# Mutating a minibinder against a YciI family protein

The target is a YciI family protein from Actinomycetes.

Target sequence: MYVVKLTYPADLTEIDARLSEHVAWLEEQYAAERLLASGRQEPRLGGMLLFASISREELDAALARDPFAEVAEYEVTKFLASKTHEALAAFRDEQS

Starting minibinder sequence: SEEEREERREALYRILRTDAAYIAKYKEARRNPDAFPSEEARRRLLRRAERFYAILVELARKASASEEEFEELLEKLRELLYN

Predicted starting complex, target first:
Amino acid sequence: MYVVKLTYPADLTEIDARLSEHVAWLEEQYAAERLLASGRQEPRLGGMLLFASISREELDAALARDPFAEVAEYEVTKFLASKTHEALAAFRDEQS
Amino acid sequence: SEEEREERREALYRILRTDAAYIAKYKEARRNPDAFPSEEARRRLLRRAERFYAILVELARKASASEEEFEELLEKLRELLYN
């Protein structure tokens, strides 16, 4: 899996201006079965995205289309989820 | 390596297949500004589409064993995204 941490600027004006477009993008990623979970941080410093183990190139192409990409910072961590809750069994990574 | 090139070619194909609706929306954005709630929304989509295209070009380069093969893939991308 990939864990993608979004960090917002202190002024949320540009984030809020793009929020509905961002939600539409999330829906596309869920429909494409690339995105597994998404949520905001508390406090509202950013968001967290959990992606399936697609190729990095596919991830980068998906993130490039996020309306937040112009105004937020992204940190990508490759996470080898060899053990998961049964609800996520289909997305389990192979052990190295 | 040949295996890596195959993986990248398959990734490129999956993106183009899976994101067909986005590609159609990008083409509409270039052709018809009235399809958008504002010129700002249209311009934002066009900028994102440019970044998306740049990533596909780089993926096509990494998927190619030769300059000739790369140019063939690039021409197909141009036709798909701009025609």

All structures and binding effects here are computed, not measured, and may be mistaken.

## R48K

Arg48, in the binder's second helix, forms a salt bridge with the target's Glu21, hydrogen-bonds to the backbone of Arg65, and lies against Arg65 and Pro67. Replacing it with lysine brings a large predicted loss, so the starting sequence remains the working design.

The mutant cannot be placed reliably on the target. Lysine keeps the charge but has a different shape and hydrogen-bonding pattern, which may suit this spot poorly.

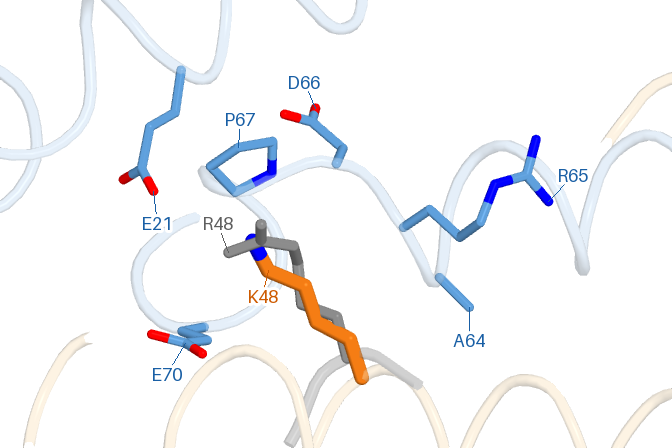
R48K near the target's Glu21, Arg65 and Pro67, with the old side chain in gray, the new one in orange and target residues in blue. Each close-up shows one of several predicted models, with close polar atoms joined by dashes; the description keeps to bonds found in a majority of the models.

## R51E

One turn along the same helix, Arg51 grazes the target's Ala64, Ala69 and Glu70. Glutamate in its place gives a predicted loss, and the mutation is dropped.

Glu51 rests against Ala64 alone, and the binder's Arg48 loses its salt bridge to Glu21. A likely cause is that a negative charge now replaces a positive one near the target's acidic Glu70.

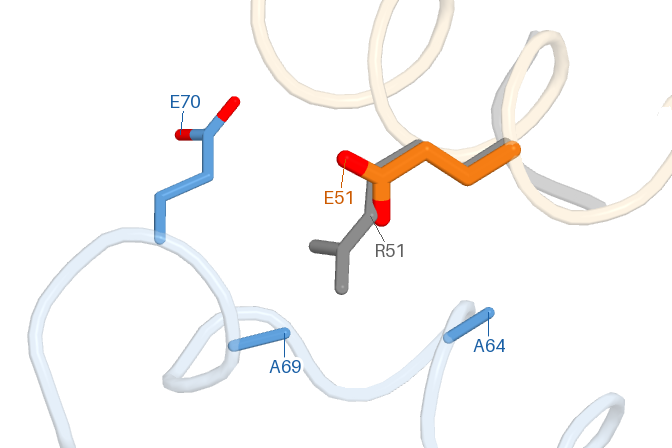
R51E beside the target's Ala64, Ala69 and Glu70.

## A11E, R44Q, F52I and I55V

Ala11, in the first helix, touches the target's Glu58. In the second, Arg44 pairs with the target's Glu21 while lying against the like-charged Arg18, Phe52 covers Ala61 and Arg65, and Ile55 meets Asp60 and Ala61. Together these mutations produce a large predicted loss and are discarded.

No dependable model of the complex emerges. An acid beside Glu58, a missing salt bridge and smaller hydrophobic side chains could each contribute.

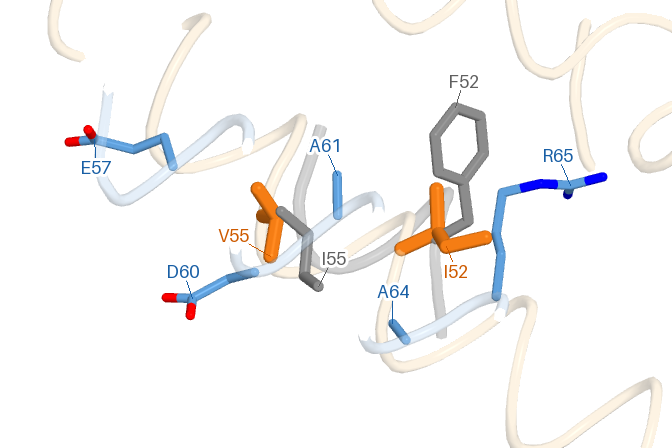
I55V and F52I near the target's Asp60, Ala61 and Arg65.

## I15K

Ile15, in the first helix, leans on the target's Glu58. With lysine here, the predicted loss is large, and the working design stands.

The binding position becomes uncertain. Although lysine could in principle pair with glutamate, this site probably needs nonpolar packing, and a partly buried charge is costly.

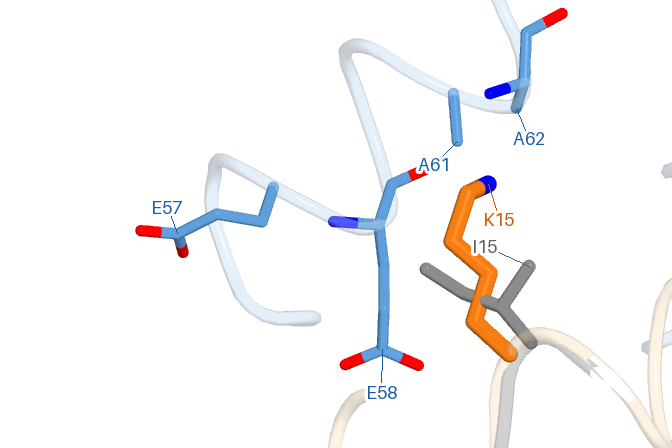
I15K laid onto the earlier design's pose, near the target's Glu58 and Ala61.

## S1G

Ser1, at the binder's N-terminus, has no lasting contact with the target. Glycine leaves predicted binding essentially unchanged and is not kept. It too stays clear of the target, which probably explains the indifference.

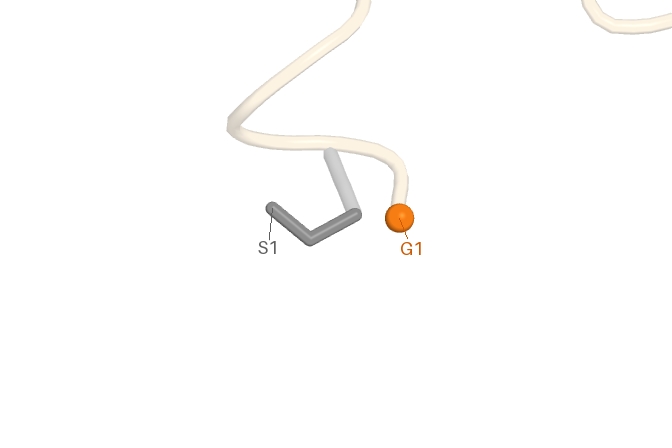
S1G, with no target residue near enough to draw.

## L59I

Leu59, in the second helix, sits against the target's Glu57. The switch to isoleucine yields a predicted gain, and this becomes the working design.

Ile59 meets the same glutamate. Nearby, the binder's Arg14 now nestles against Glu58, while Ala11 loses its hold there. Moving the side chain's branch closer to the backbone may adjust how the helices settle, though these small shifts do not clearly explain the gain.

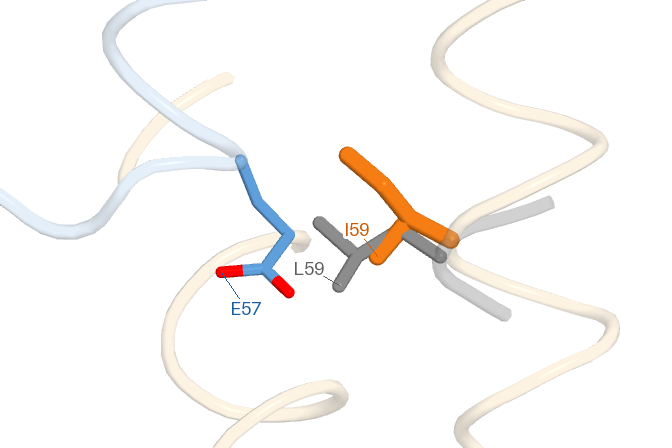
L59I next to the target's Glu57.

## T18D, Y22Q, R44D and R47H

In the first helix, Thr18 skims the target's Ala32 and Arg34, and Tyr22 lies against Arg65. In the second, Arg44 and Arg47 form salt bridges with the target's Glu21 and Glu70, respectively, and both are close to its Arg18. The combination makes no appreciable difference to predicted binding and is set aside.

Asp18 and Gln22 keep their predecessors' contacts, Asp44 disengages, and His47 only brushes Glu70. Elsewhere, the binder's Ala11 and Tyr26 gain packing while Arg14, Ile15 and Arg48 lose some. Relief from repulsion by the target's Arg18 may offset the lost salt bridges.

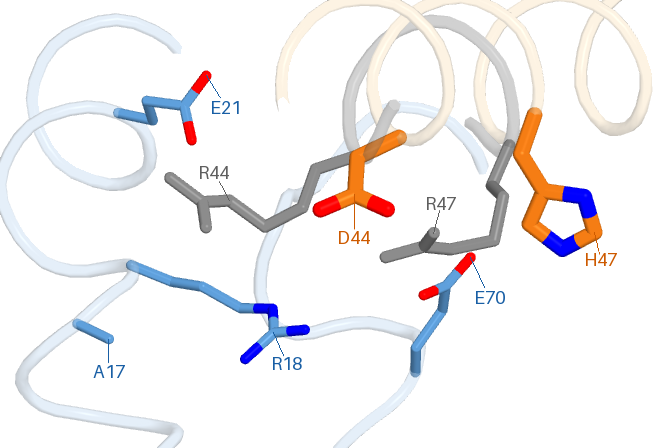
R44D and R47H near the target's Arg18, Glu21 and Glu70.

## Y22F, R48A, I55T and S66N

The binder's Tyr22 and Arg48 both lie against the target's Arg65, with Arg48 also bonding to its backbone and touching Pro67. Ile55 contacts the target's Asp60 and Ala61, while Ser66 is in a loop away from the interface. The result is a large predicted gain, and all four mutations enter the working design.

Phe22 and Ala48 still touch Arg65, Thr55 keeps both its neighbors, and Asn66 remains out of contact. The binder's Arg51 now presses against Ala64 and hydrogen-bonds to the backbone of Asp66. A small residue at 48 may let Arg51 settle in, and it removes a positive charge beside the target's Arg65 that lysine retained. No mutation here is tested alone, however, so the credit belongs to the set.

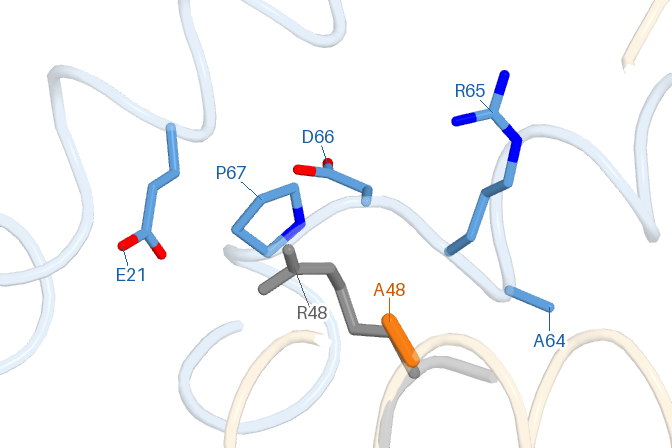
R48A near the target's Arg65, Asp66 and Pro67.

## I15L, A48L, F52L and L56F

Ile15 now touches the target's Glu58 and Ala61, Ala48 meets Arg65, Phe52 spans Ala61 and Arg65, and Leu56, in the second helix, just reaches Ala61. These hydrophobic exchanges cause a large predicted loss and are not adopted.

Leu15, Leu52 and Phe56 keep the same partners, while Leu48 extends to Asp66 and Pro67. The binder's Ala11 regains Glu58, and Thr18 trades packing against Arg34 for a hydrogen bond. Arg51, meanwhile, loses its bond to the Asp66 backbone and its salt bridge with Glu70. Leu48 may crowd it out, although the other mutations could share the blame.

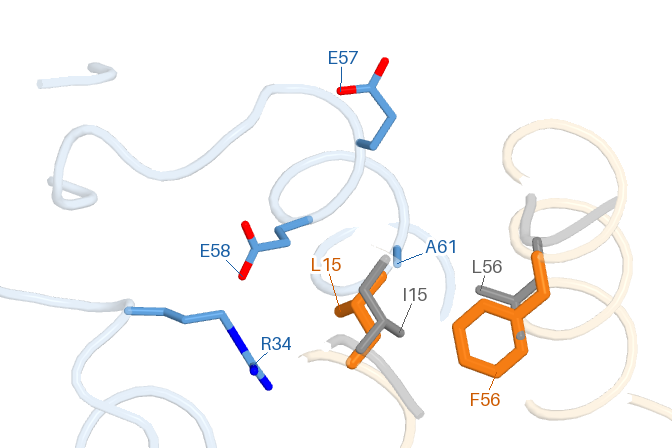
I15L and L56F near the target's Glu57, Glu58 and Ala61.

## A11G, R14E, F22Y and R47Y

Ala11 lightly contacts the target's Ser55, Glu57 and Glu58. The binder's Arg14 and Arg47 form salt bridges with Glu58 and Glu70, respectively, and Phe22 rests on Arg65. A large predicted loss follows, leaving the working design as it is.

The complex cannot be modelled with confidence. Glu14 would face another acid, and glycine tends to destabilize helices. Both are plausible causes, but their effects cannot be separated from those of the tyrosines.

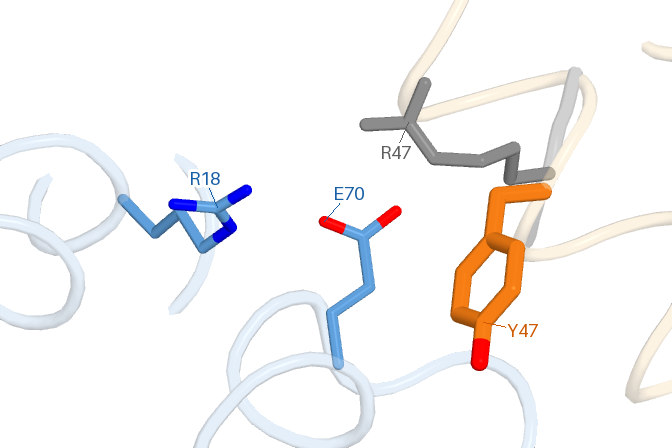
R47Y near the target's Arg18 and Glu70.

## R51V

Arg51 now hydrogen-bonds to the target's backbone at Ala64 and Asp66, lies along Ala64, Ala69 and Glu70, and forms a salt bridge with Glu70. Valine carries a large predicted loss and is rejected.

Val51 reaches only Ala64. The binder's Thr18 and Ala48 also lose their packing against Arg34 and Arg65, respectively. Like glutamate earlier, valine lacks arginine's reach, positive charge and hydrogen-bond donors, which together appear to anchor this part of the interface.

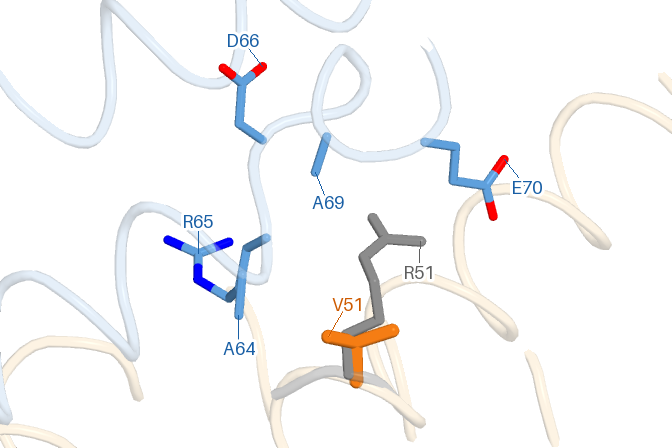
R51V near the target's Ala64, Asp66, Ala69 and Glu70.

## L80A

Leu80, in the binder's third helix, makes no persistent target contact. Shortening it to alanine is neutral for predicted binding, and the leucine stays. Ala80 is also off the interface, so little effect on the target would be expected.

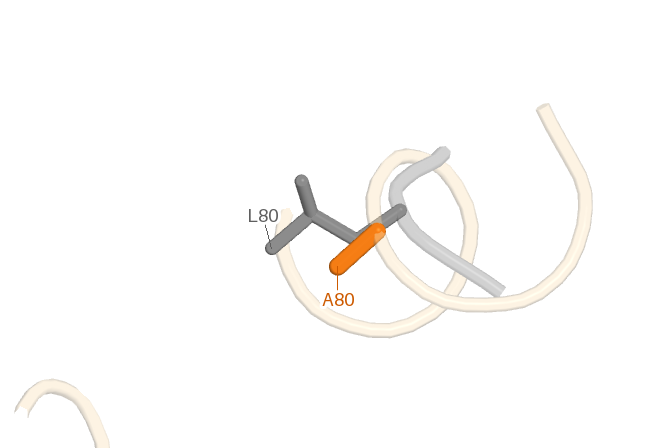
L80A, with no target residue close enough to show.

## T18I

Thr18, in the first helix, rests against the target's Arg34. Isoleucine brings neither a predicted gain nor a loss and is not carried forward.

Ile18 makes only glancing contact with Ala32 and Arg34. Since aspartate was also tolerated in an earlier combination, this position probably contributes little.

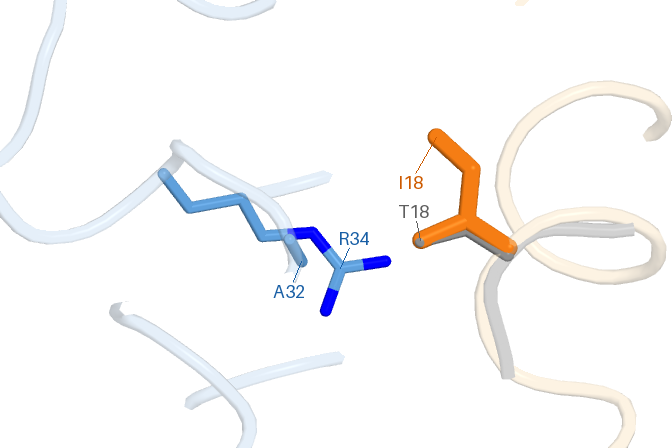
T18I beside the target's Ala32 and Arg34.

## R44L, R51W, F52Y and I59H

These mutations all lie in the second helix. Arg44 pairs with the target's Glu21, Arg51 engages Glu70 and the backbone of Ala64 and Asp66, Phe52 covers Ala61 and Arg65, and Ile59 touches Glu57. The design suffers a large predicted loss and is abandoned.

No convincing binding arrangement is found. Given the single mutations at 51, losing that arginine could be enough, though added polarity at 52 and 59 may also hurt.

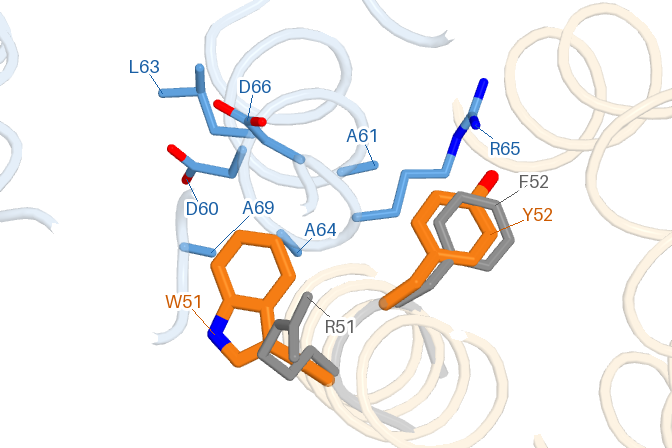
R51W and F52Y laid onto the earlier design's pose, near the target's Ala61, Ala64, Arg65 and Asp66.

## R8H, D19Y, F52Q and I59R

In the first helix, Arg8 forms a salt bridge with the target's Glu57, and Asp19 pairs with its Arg34 and Arg65. Phe52 and Ile59 supply packing against Ala61, Arg65 and Glu57. Here the predicted loss is large, and the working design is retained.

The binder has no well-defined position on the target. The likely cost is shared between removing complementary charges and making nonpolar contacts polar.

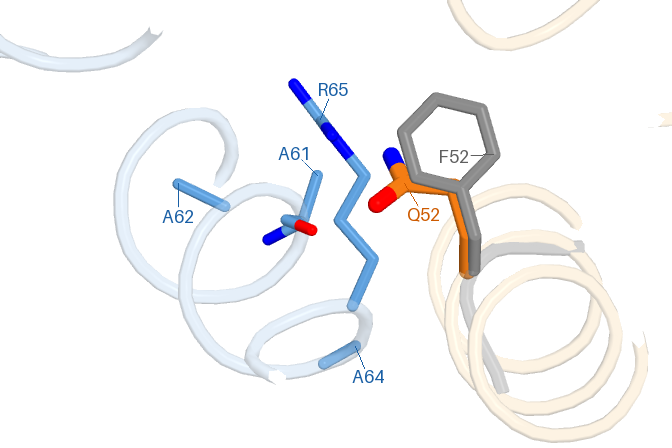
F52Q laid onto the earlier design's pose, near the target's Ala61 and Arg65.

## D34N

Asp34 lies in a binder loop, out of regular contact with the target. Predicted binding holds level with asparagine, which is not kept. Asn34 makes no lasting contact either, so this charge seems unimportant to the interface.

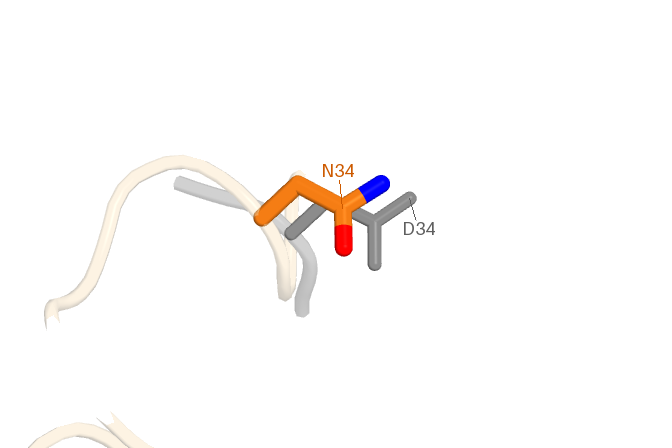
D34N, with no target residue within drawing range.

## R43Q

Arg43 belongs to the second helix but does not consistently reach the target. Glutamine gives about the same predicted binding, so the working design is unaltered. Gln43 also stays clear, and neighboring Arg44 gains packing against the target's Glu21 without evident benefit.

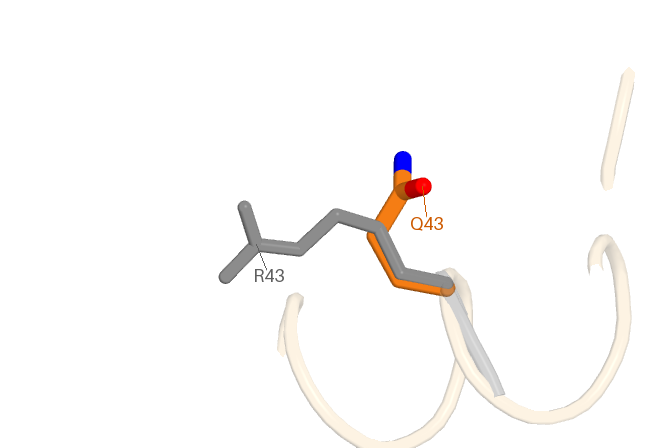
R43Q, with no target residue near enough to appear.

## R8L, D19L, R47I and T55M

The binder's Arg8 pairs with the target's Glu57, Asp19 with Arg34 and Arg65, and Arg47 with Glu70. Thr55 sits against Asp60 and Ala61. Making them all hydrophobic leads to a large predicted loss, and none is kept.

The model of the complex is unreliable. Charged target residues would be left facing nonpolar side chains, and methionine may be too long for position 55, but the individual costs are unknown.

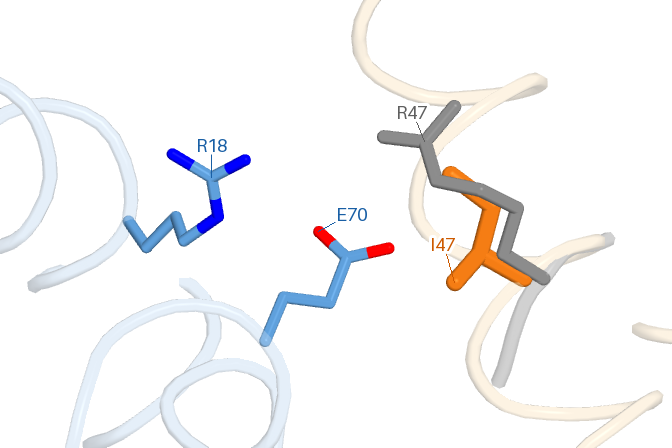
R47I laid onto the earlier design's pose, near the target's Arg18 and Glu70.

## The final design

The best design combines L59I with Y22F, R48A, I55T and S66N. It shows a large predicted gain over the start and has a confidently modelled interface.

Final sequence: SEEEREERREALYRILRTDAAFIAKYKEARRNPDAFPSEEARRRLLRAAERFYATLVEIARKASANEEEFEELLEKLRELLYN

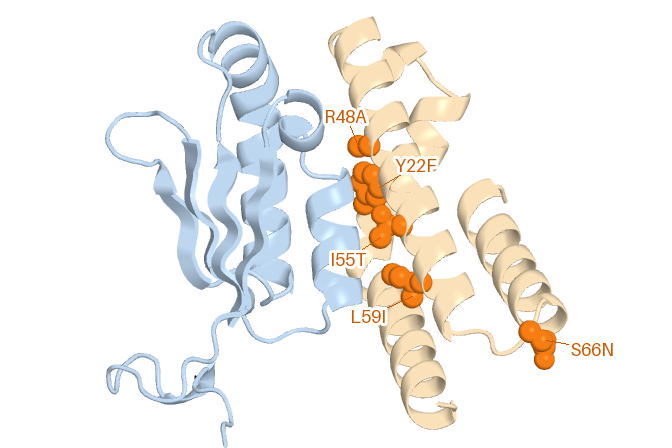
The final complex, with the target in pale blue, the binder in pale orange and side chains that differ from the start as orange spheres.

## What this target wants from a binder

The predictions favor two helices that combine close packing with complementary charges along the target's Glu57 to Glu70 stretch. The clearest preferences are arginine at binder position 51, reaching Glu70 and the backbone of Ala64 and Asp66, and a nonpolar residue such as isoleucine at 15, against Glu58 and Ala61. At 59, isoleucine is favored over leucine.

Other preferences rest on combined mutations and are less certain. They include phenylalanine at 22 and 52 and a small alanine at 48 around the target's Arg65, with threonine at 55. The binder's Arg8 and Arg14 match Glu57 and Glu58, while its Asp19 matches Arg34 and Arg65. Binder positions 18, 44 and 47 appear more forgiving, and the mutations tested alone away from the interface change little.

The predictions argue against replacing Arg51, placing lysine at 15 or 48, and exchanging the first helix's salt bridges for nonpolar contacts.